A mostly helical surface that mixes hydrophobic side chains with glutamates and lysines poses a double problem: a binder must cover the greasy patches without stranding the charges beside them. Here that surface belongs to a Bacillaceae protein of the MpsC family of Na-translocating system proteins, and the binder is a nanobody. Nothing was assayed, so all structures and effects on binding are model predictions.

Target: MMFVLDERVGRECMPEDHVNLKLLESEVARISLLVEKVPDQIKLYPLSKTLYVIERKGILVPIEKSLIQKGFADELKMTKDELEKSHFHRNGKFEEVFQTSVKDIFIDWNFKEDKSYMVFILDNESSVILKTKG

Starting nanobody: QVQLVETGGGSVQAGDSLTLSCAASERIDSFLFIGWYRQVPGKEREPVAALLVRFNVANYADSVEGRFTISRDNAKNTMYLRMSSLKPEDTAVYYCAASRTSRFDSANAYWGQGTQVTVSS

Predicted complex (target, then binder):
């Protein structure tokens, strides 16, 4: 939320906070490239003001695919969970994109389909207002 | 700044064995992957072997599987490539590499200067 203020009298008014989905997609692609590659597809699911799910498809690089094929998927997952969570928190600019605090990030993997799911839980305080400056 | 230095290259005959070494200026277990690449003049650098360091799990190019072995010695901060049953097709400049990610082609990967391996018929 923003404050709206609008203007006005008000407001700004107006409104509700509006996450720039284009910037979100761009930031997901950027941070993915730093560790693996730009995903072949990114799908955004803004489920609520505070809950966003992002599907990345086509994110595994050749060495990772080979390790999975050879039966080392669990070892790879343990390593990727540790690395990516640290990397996303340290180098991600998601609070700038969402314009609010990120309370939590969860990442889940479907290696068989070469997909990951990133779940962002946002702080709900940003939706209230605003900038009180008229 | 990580430095990697290869040694052990040279000229050998087909069928011989050779072991390459790569000394790192940092601990080997600080990297996600370590590996060896090779390059023939006029061609792109190609992967030969890689190790997922934490679990000591190796991956090899098809052309070298069964003949080459990647390993490391944490106490010496050194990785190795033991090459056996060498063929003339293995002639190349060999580079060691280390990365804190799954990528070896980014600014977060470190490379040695290369060592020549020549295998004669």
């Amino acid at each position: 939320m923003m404050f709206v203020l609008d203007e006005r009298v008000g407001r700004e008014c107006m409104p509700e906070d509006h996450v720039n989905l284009k910037l979100l997609e761009s930031e997901v692609a950027r941070i993915s490239l730093l560790v693996e590659k730009v995903p072949d597809q990114i799908k955004l699911y803004p489920l609520s003001k505070t809950l966003y799910v992002i599907e990345r498809k086509g994110i595994l690089v050749p060495i990772e695919k080979s390790l999975i094929q050879k039966g080392f998927a669990d070892e790879l997952k343990m390593t990727k969970d540790e690395l990516e969570k640290s990397h996303f928190h340290r180098n991600g600019k998601f609070e700038e994109v969402f314009q609010t605090s990120v309370k939590d990030i969860f990442i889940d993997w479907n290696f068989k389909e070469d997909k990951s799911y990133m779940v962002f839980i946002l702080d709900n305080e940003s939706s209230v207002i605003l900038k009180t400056k008229g | 700044q990580v430095q990697l230095v290869e040694t052990g290259g040279g000229s050998v005959q087909a069928g011989d064995s050779l072991t390459l070494s790569c000394a790192a200026s940092e601990r080997i277990d600080s990297f996600l992957f370590i590996g060896w690449y090779r390059q023939v003049p006029g061609k792109e650098r190609e992967p030969v072997a890689a190790l997922l360091v934490r679990f000591n799990v190796a991956n090899y190019a098809d052309s070298v599987e069964g003949r080459f072995t990647i390993s490391r010695d944490n106490a010496k901060n050194t990785m190795y490539l033991r090459m056996s049953s060498l063929k003339p097709e293995d002639t190349a400049v060999y580079y060691c590499a280390a990365s804190r990610t799954s990528r070896f082609d980014s600014a977060n990967a470190y490379w040695g200067q290369g060592t020549q391996v020549t295998v004669s018929s």

Residues are numbered sequentially along each chain, without an antibody numbering scheme. Each trial modifies the running best, initially the starting nanobody.

## Trial 1: Phe33Ile

One would expect the Phe33Ile variant to bind far more weakly than the running best. In CDR1, Phe33 rests against target Ile63 and Leu67; with isoleucine, no reliable complex emerges. Both side chains are hydrophobic, which suggests that the ring's size and shape matter. Phe33 stays.

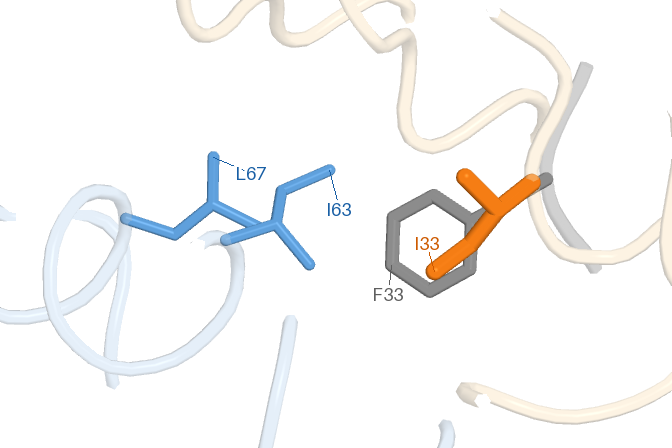
Phe33Ile beside target Ile63 and Leu67, with the old side chain gray, the new one orange and target residues blue. Here and below, any dashes link polar atoms that lie close in one sampled model; the discussion ignores those that don't recur across predictions.

## Trial 2: Phe33Pro + Ser102Asp

The sequence containing Phe33Pro + Ser102Asp is predicted to bind much more loosely, and its placement is uncertain. Proline removes the ring, while aspartate puts a negative charge where CDR3's Ser102 hydrogen-bonds to target Glu64. Either could be responsible, and neither is kept.

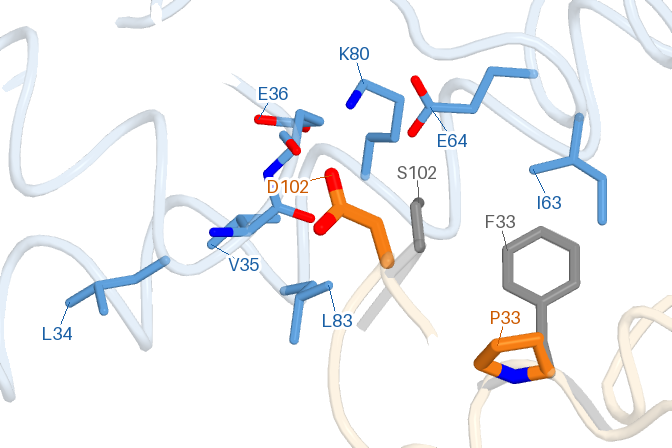
Phe33Pro + Ser102Asp laid onto the earlier pose, with target residues including Ile63 and Glu64.

## Trial 3: Arg100Ile + Arg103Val

Relative to the running best, Arg100Ile + Arg103Val seems to strongly disfavor the modelled complex and is dropped. Within CDR3, Arg100 only grazes target Leu83, whereas Arg103 lies along Leu33, Val35 and Glu36 and hydrogen-bonds to Leu33's backbone. Losing Arg103 is the likelier cause, though no dependable pose shows this.

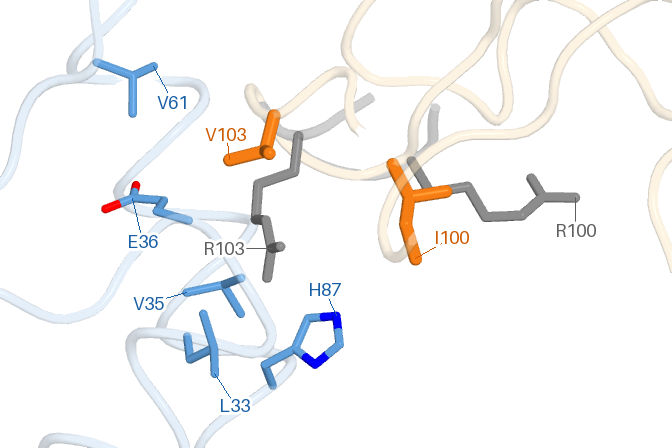
Arg100Ile + Arg103Val, with target residues including Leu33, Val35 and Glu36.

## Trial 4: Phe33Leu + Thr101Tyr

The Phe33Leu + Thr101Tyr variant probably binds far less strongly, by prediction, and is discarded without a trustworthy pose. Leucine may cover target Ile63 and Leu67 poorly, or tyrosine may be too bulky where CDR3's Thr101 meets target Val35.

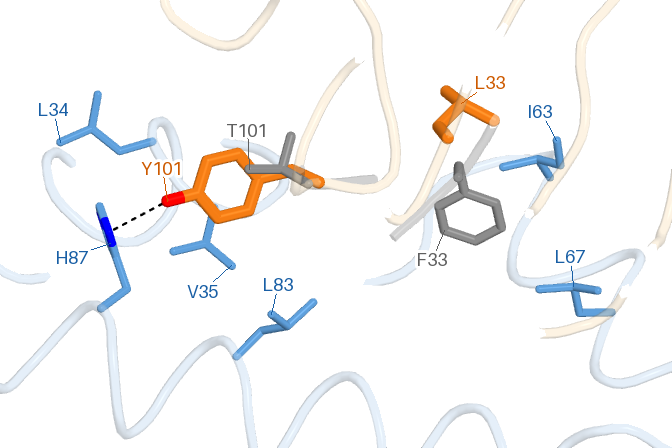
Phe33Leu + Thr101Tyr, with target residues including Val35, Ile63 and Leu67.

## Trial 5: Ser106Gly + Ala107Glu

With Ser106Gly + Ala107Glu, one would expect tighter binding, and the pair enters the running best. Neither CDR3 position holds a steady target contact before or after, although binder Leu52 now reaches target Thr79. A change in loop conformation is possible, but the contacts offer no direct explanation.

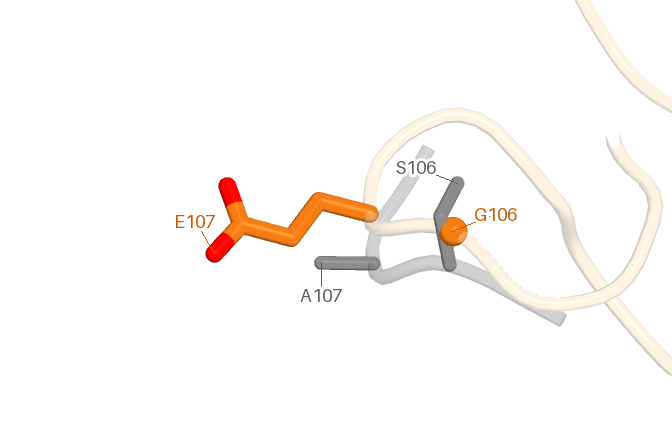
Ser106Gly + Ala107Glu, with no target residue near enough to draw.

## Trial 6: Val57Ile

The sequence containing Val57Ile is predicted to bind more tightly and becomes the running best. In CDR2, valine touches target Phe72; isoleucine keeps that contact and adds Glu75, while binder Leu52 lets go of Glu75 and Thr79. The extra carbon plausibly fills this spot better, since even glutamate has a nonpolar stem to lean on.

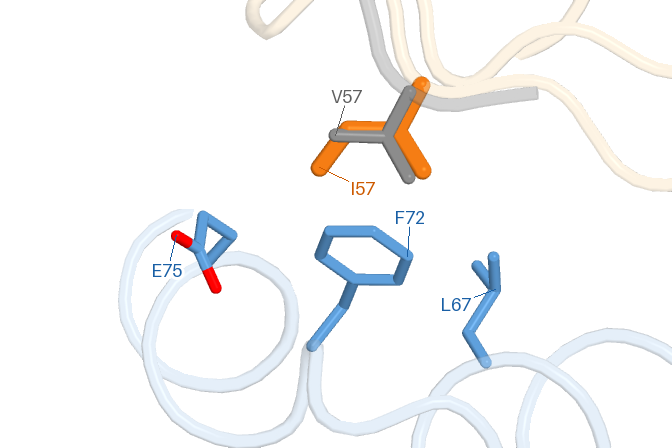
Val57Ile beside target Leu67, Phe72 and Glu75.

## Trial 7: Leu52His + Glu107Leu

Leu52His + Glu107Leu appears to disfavor the computed complex and is set aside. In CDR2, histidine retains leucine's contact with target Leu67 and also touches and hydrogen-bonds to Thr79; position 107 still has no steady partner. Binder Ile57 gains target Leu67 and the Ala58 backbone bonds to target Lys70, but Arg103 loses its packing against target Leu33. New hydrogen bonds need not bring a net gain, perhaps because burying polar groups costs them their water.

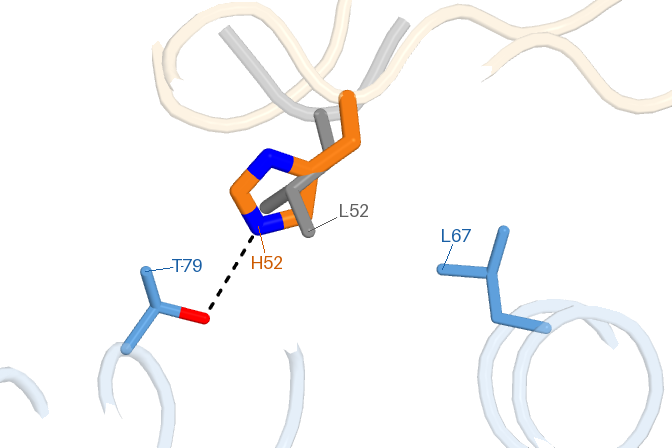
Leu52His beside target Leu67 and Thr79.

## Trial 8: Phe33Tyr + Ser102Arg

The Phe33Tyr + Ser102Arg variant is predicted to bind far less strongly, with no credible pose, and is dropped. Tyrosine adds a hydroxyl by target Ile63 and Leu67. Arginine could complement target Glu64 in charge but may not fit, since Ser102 sits close enough to bond with Glu64 and, backbone to backbone, with target Val35.

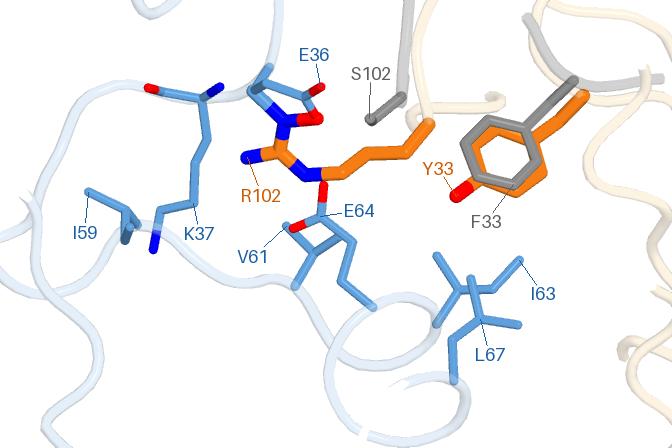
Phe33Tyr + Ser102Arg, with target residues including Ile63, Glu64 and Leu67.

## Trial 9: Leu52Val + Arg54Leu

For Leu52Val + Arg54Leu, one would expect much weaker binding, so neither is retained. Valine shortens the side chain touching target Leu67, and leucine cannot reproduce the salt bridge from CDR2's Arg54 to target Glu82. Both losses are plausible causes, but the variant has no reliable pose.

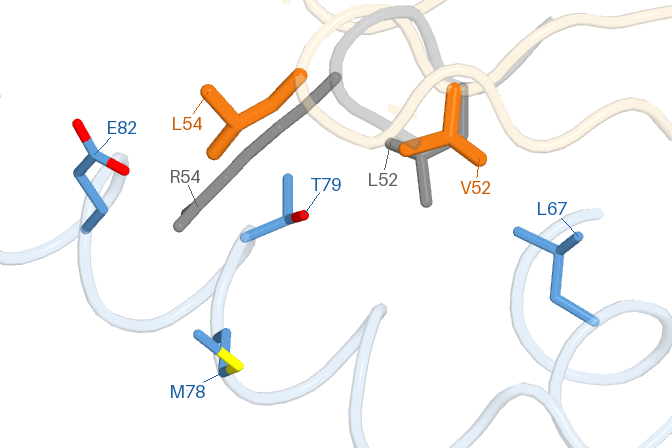
Leu52Val + Arg54Leu beside target Leu67, Met78, Thr79 and Glu82.

## Trial 10: Arg100Leu

The sequence containing Arg100Leu is predicted to bind about as tightly, leaving the running best unchanged. Like arginine, leucine just brushes target Leu83. The charge here seems dispensable, which strengthens the suspicion about Arg103 in trial 3.

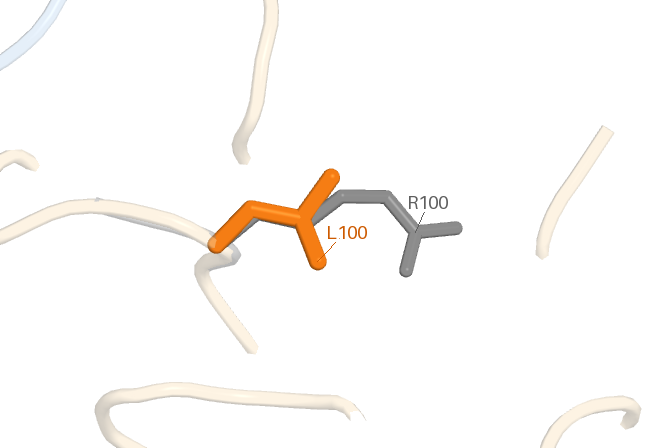
Arg100Leu, with no target residue within drawing range.

## Trial 11: Leu52Gly + Arg103Lys

Leu52Gly + Arg103Lys seems to sharply disfavor complex formation in the model, which finds no convincing arrangement. Glycine removes the side chain against target Leu67. Lysine preserves charge but lacks the flat guanidinium group that Arg103 brings to target Leu33, Val35 and Glu36. Their effects cannot be separated, and both are discarded.

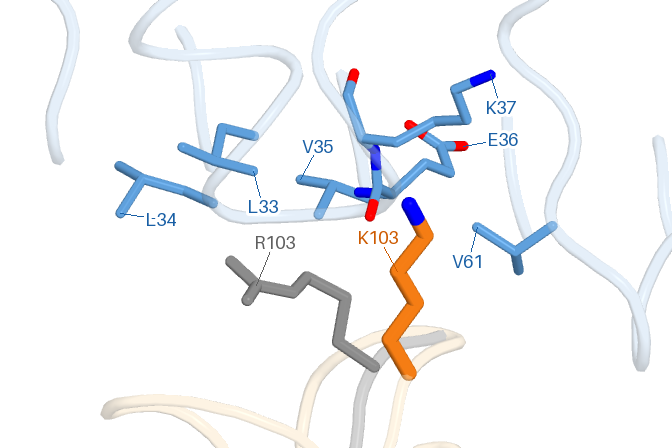
Arg103Lys laid onto the earlier pose, with target residues including Leu33, Val35 and Glu36.

## Trial 12: Phe33Met + Phe55Asn

The Phe33Met + Phe55Asn variant is expected to bind far less strongly and is not kept. Two rings disappear: Phe33 from target Ile63 and Leu67, and CDR2's Phe55 from target Glu75 and Met78. Lost nonpolar cover may be the reason, though the new contacts cannot be reliably modelled.

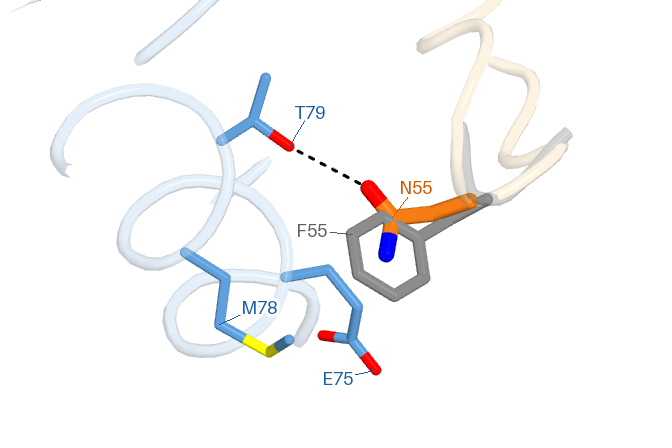
Phe55Asn beside target Glu75, Met78 and Thr79.

## Trial 13: Asn56Gly

One would expect Asn56Gly to weaken binding, so Asn56 stays. Neither residue steadily touches the target, and the variant even gains contacts, from binder Leu52 to target Thr79 and from Arg103 to target Glu36's backbone. These do not explain the loss; glycine may make CDR2 too flexible.

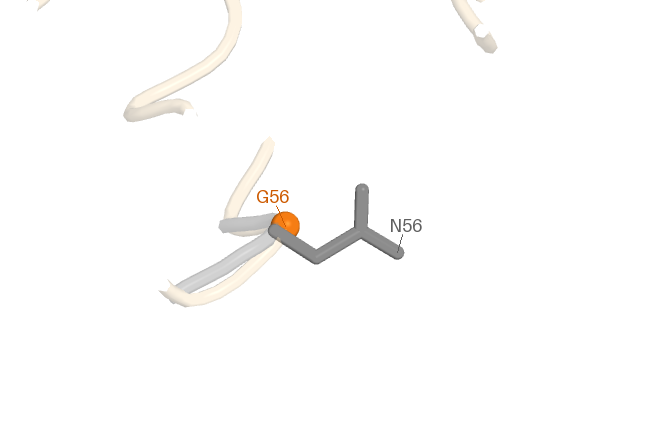
Asn56Gly, with no target residue close enough to show.

## Trial 14: Ile57Gly + Arg100Lys

The sequence containing Ile57Gly + Arg100Lys is predicted to bind more loosely and is dropped. Lysine, like arginine, skims target Leu83. Glycine gives up isoleucine's packing on target Phe72 and Glu75, only grazing Leu67 and Phe72, and binder Asn59 loses its hydrogen bond to target Lys70. Binder Ala50 gains target Ile63, and Leu52 gains Glu75 and Thr79, apparently without compensating. Given trials 6 and 10, glycine is the likelier cause.

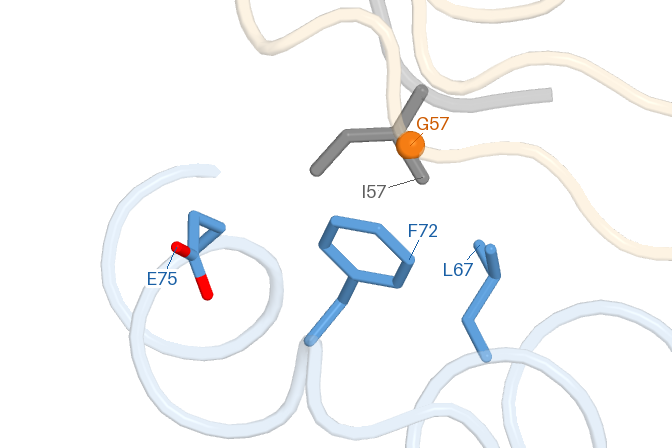
Ile57Gly beside target Leu67, Phe72 and Glu75.

## Trial 15: Leu32Val + Ala109Ser

Relative to the running best, Leu32Val + Ala109Ser seems to favor the modelled complex, and both are carried forward. In CDR1, Leu32 touches target Thr79; valine instead meets the more hydrophobic Leu83, while binder Leu52 takes up Thr79. CDR3 position 109 has no steady contact either way. The repacking may help, but neither substitution is tested alone.

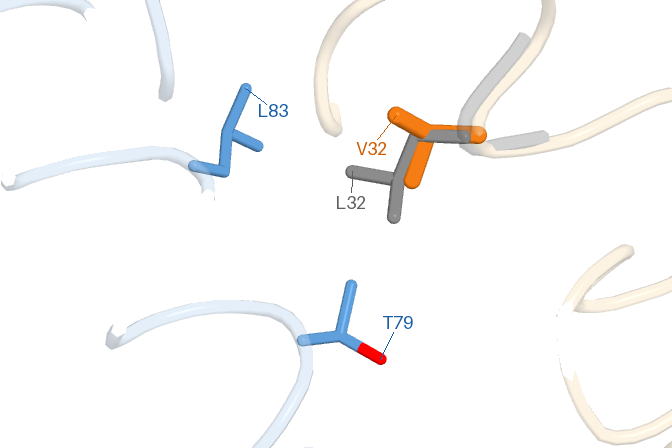
Leu32Val beside target Thr79 and Leu83.

## What this target wants

The overall best carries Leu32Val + Val57Ile + Ser106Gly + Ala107Glu + Ala109Ser. It has a confidently modelled interface and is predicted to bind far better than the start.

Final nanobody: QVQLVETGGGSVQAGDSLTLSCAASERIDSFVFIGWYRQVPGKEREPVAALLVRFNIANYADSVEGRFTISRDNAKNTMYLRMSSLKPEDTAVYYCAASRTSRFDGENSYWGQGTQVTVSS

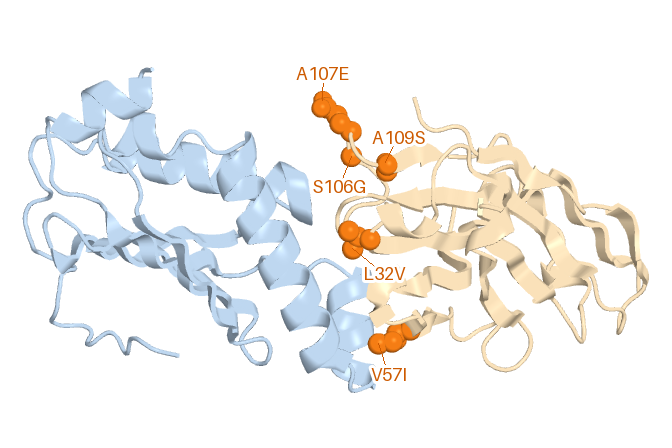
The whole final complex, with the target pale blue, the binder pale orange and side chains that differ from the start as orange spheres.

The predictions favor a well-fitted hydrophobic center: binder Phe33 against target Ile63 and Leu67, and isoleucine at 57 against Phe72 and Glu75. These two choices have support from single substitutions. Binder Val32 on target Leu83, Leu52 on Thr79 and Phe55 on Glu75 and Met78 extend the nonpolar cover.

Around it, the favored design supplies polar partners. Binder Arg54 pairs with target Glu82, framework Glu65 pairs with Lys70, and Asn59 hydrogen-bonds to Ser66 and Lys70. In CDR3, Thr101 meets target Val35, a small Ser102 bonds to Glu64 and Val35's backbone, and Arg103 spans Leu33, Val35 and Glu36. These assignments rest on modelled contacts or paired substitutions, so they are less certain.

Position 100 tolerates leucine, but the predictions argue against replacing Phe33 or placing glycine at 56. More tentatively, they discourage shrinking binder residues 52 and 57, enlarging 101 or 102, and giving up Arg54, Phe55 or Arg103.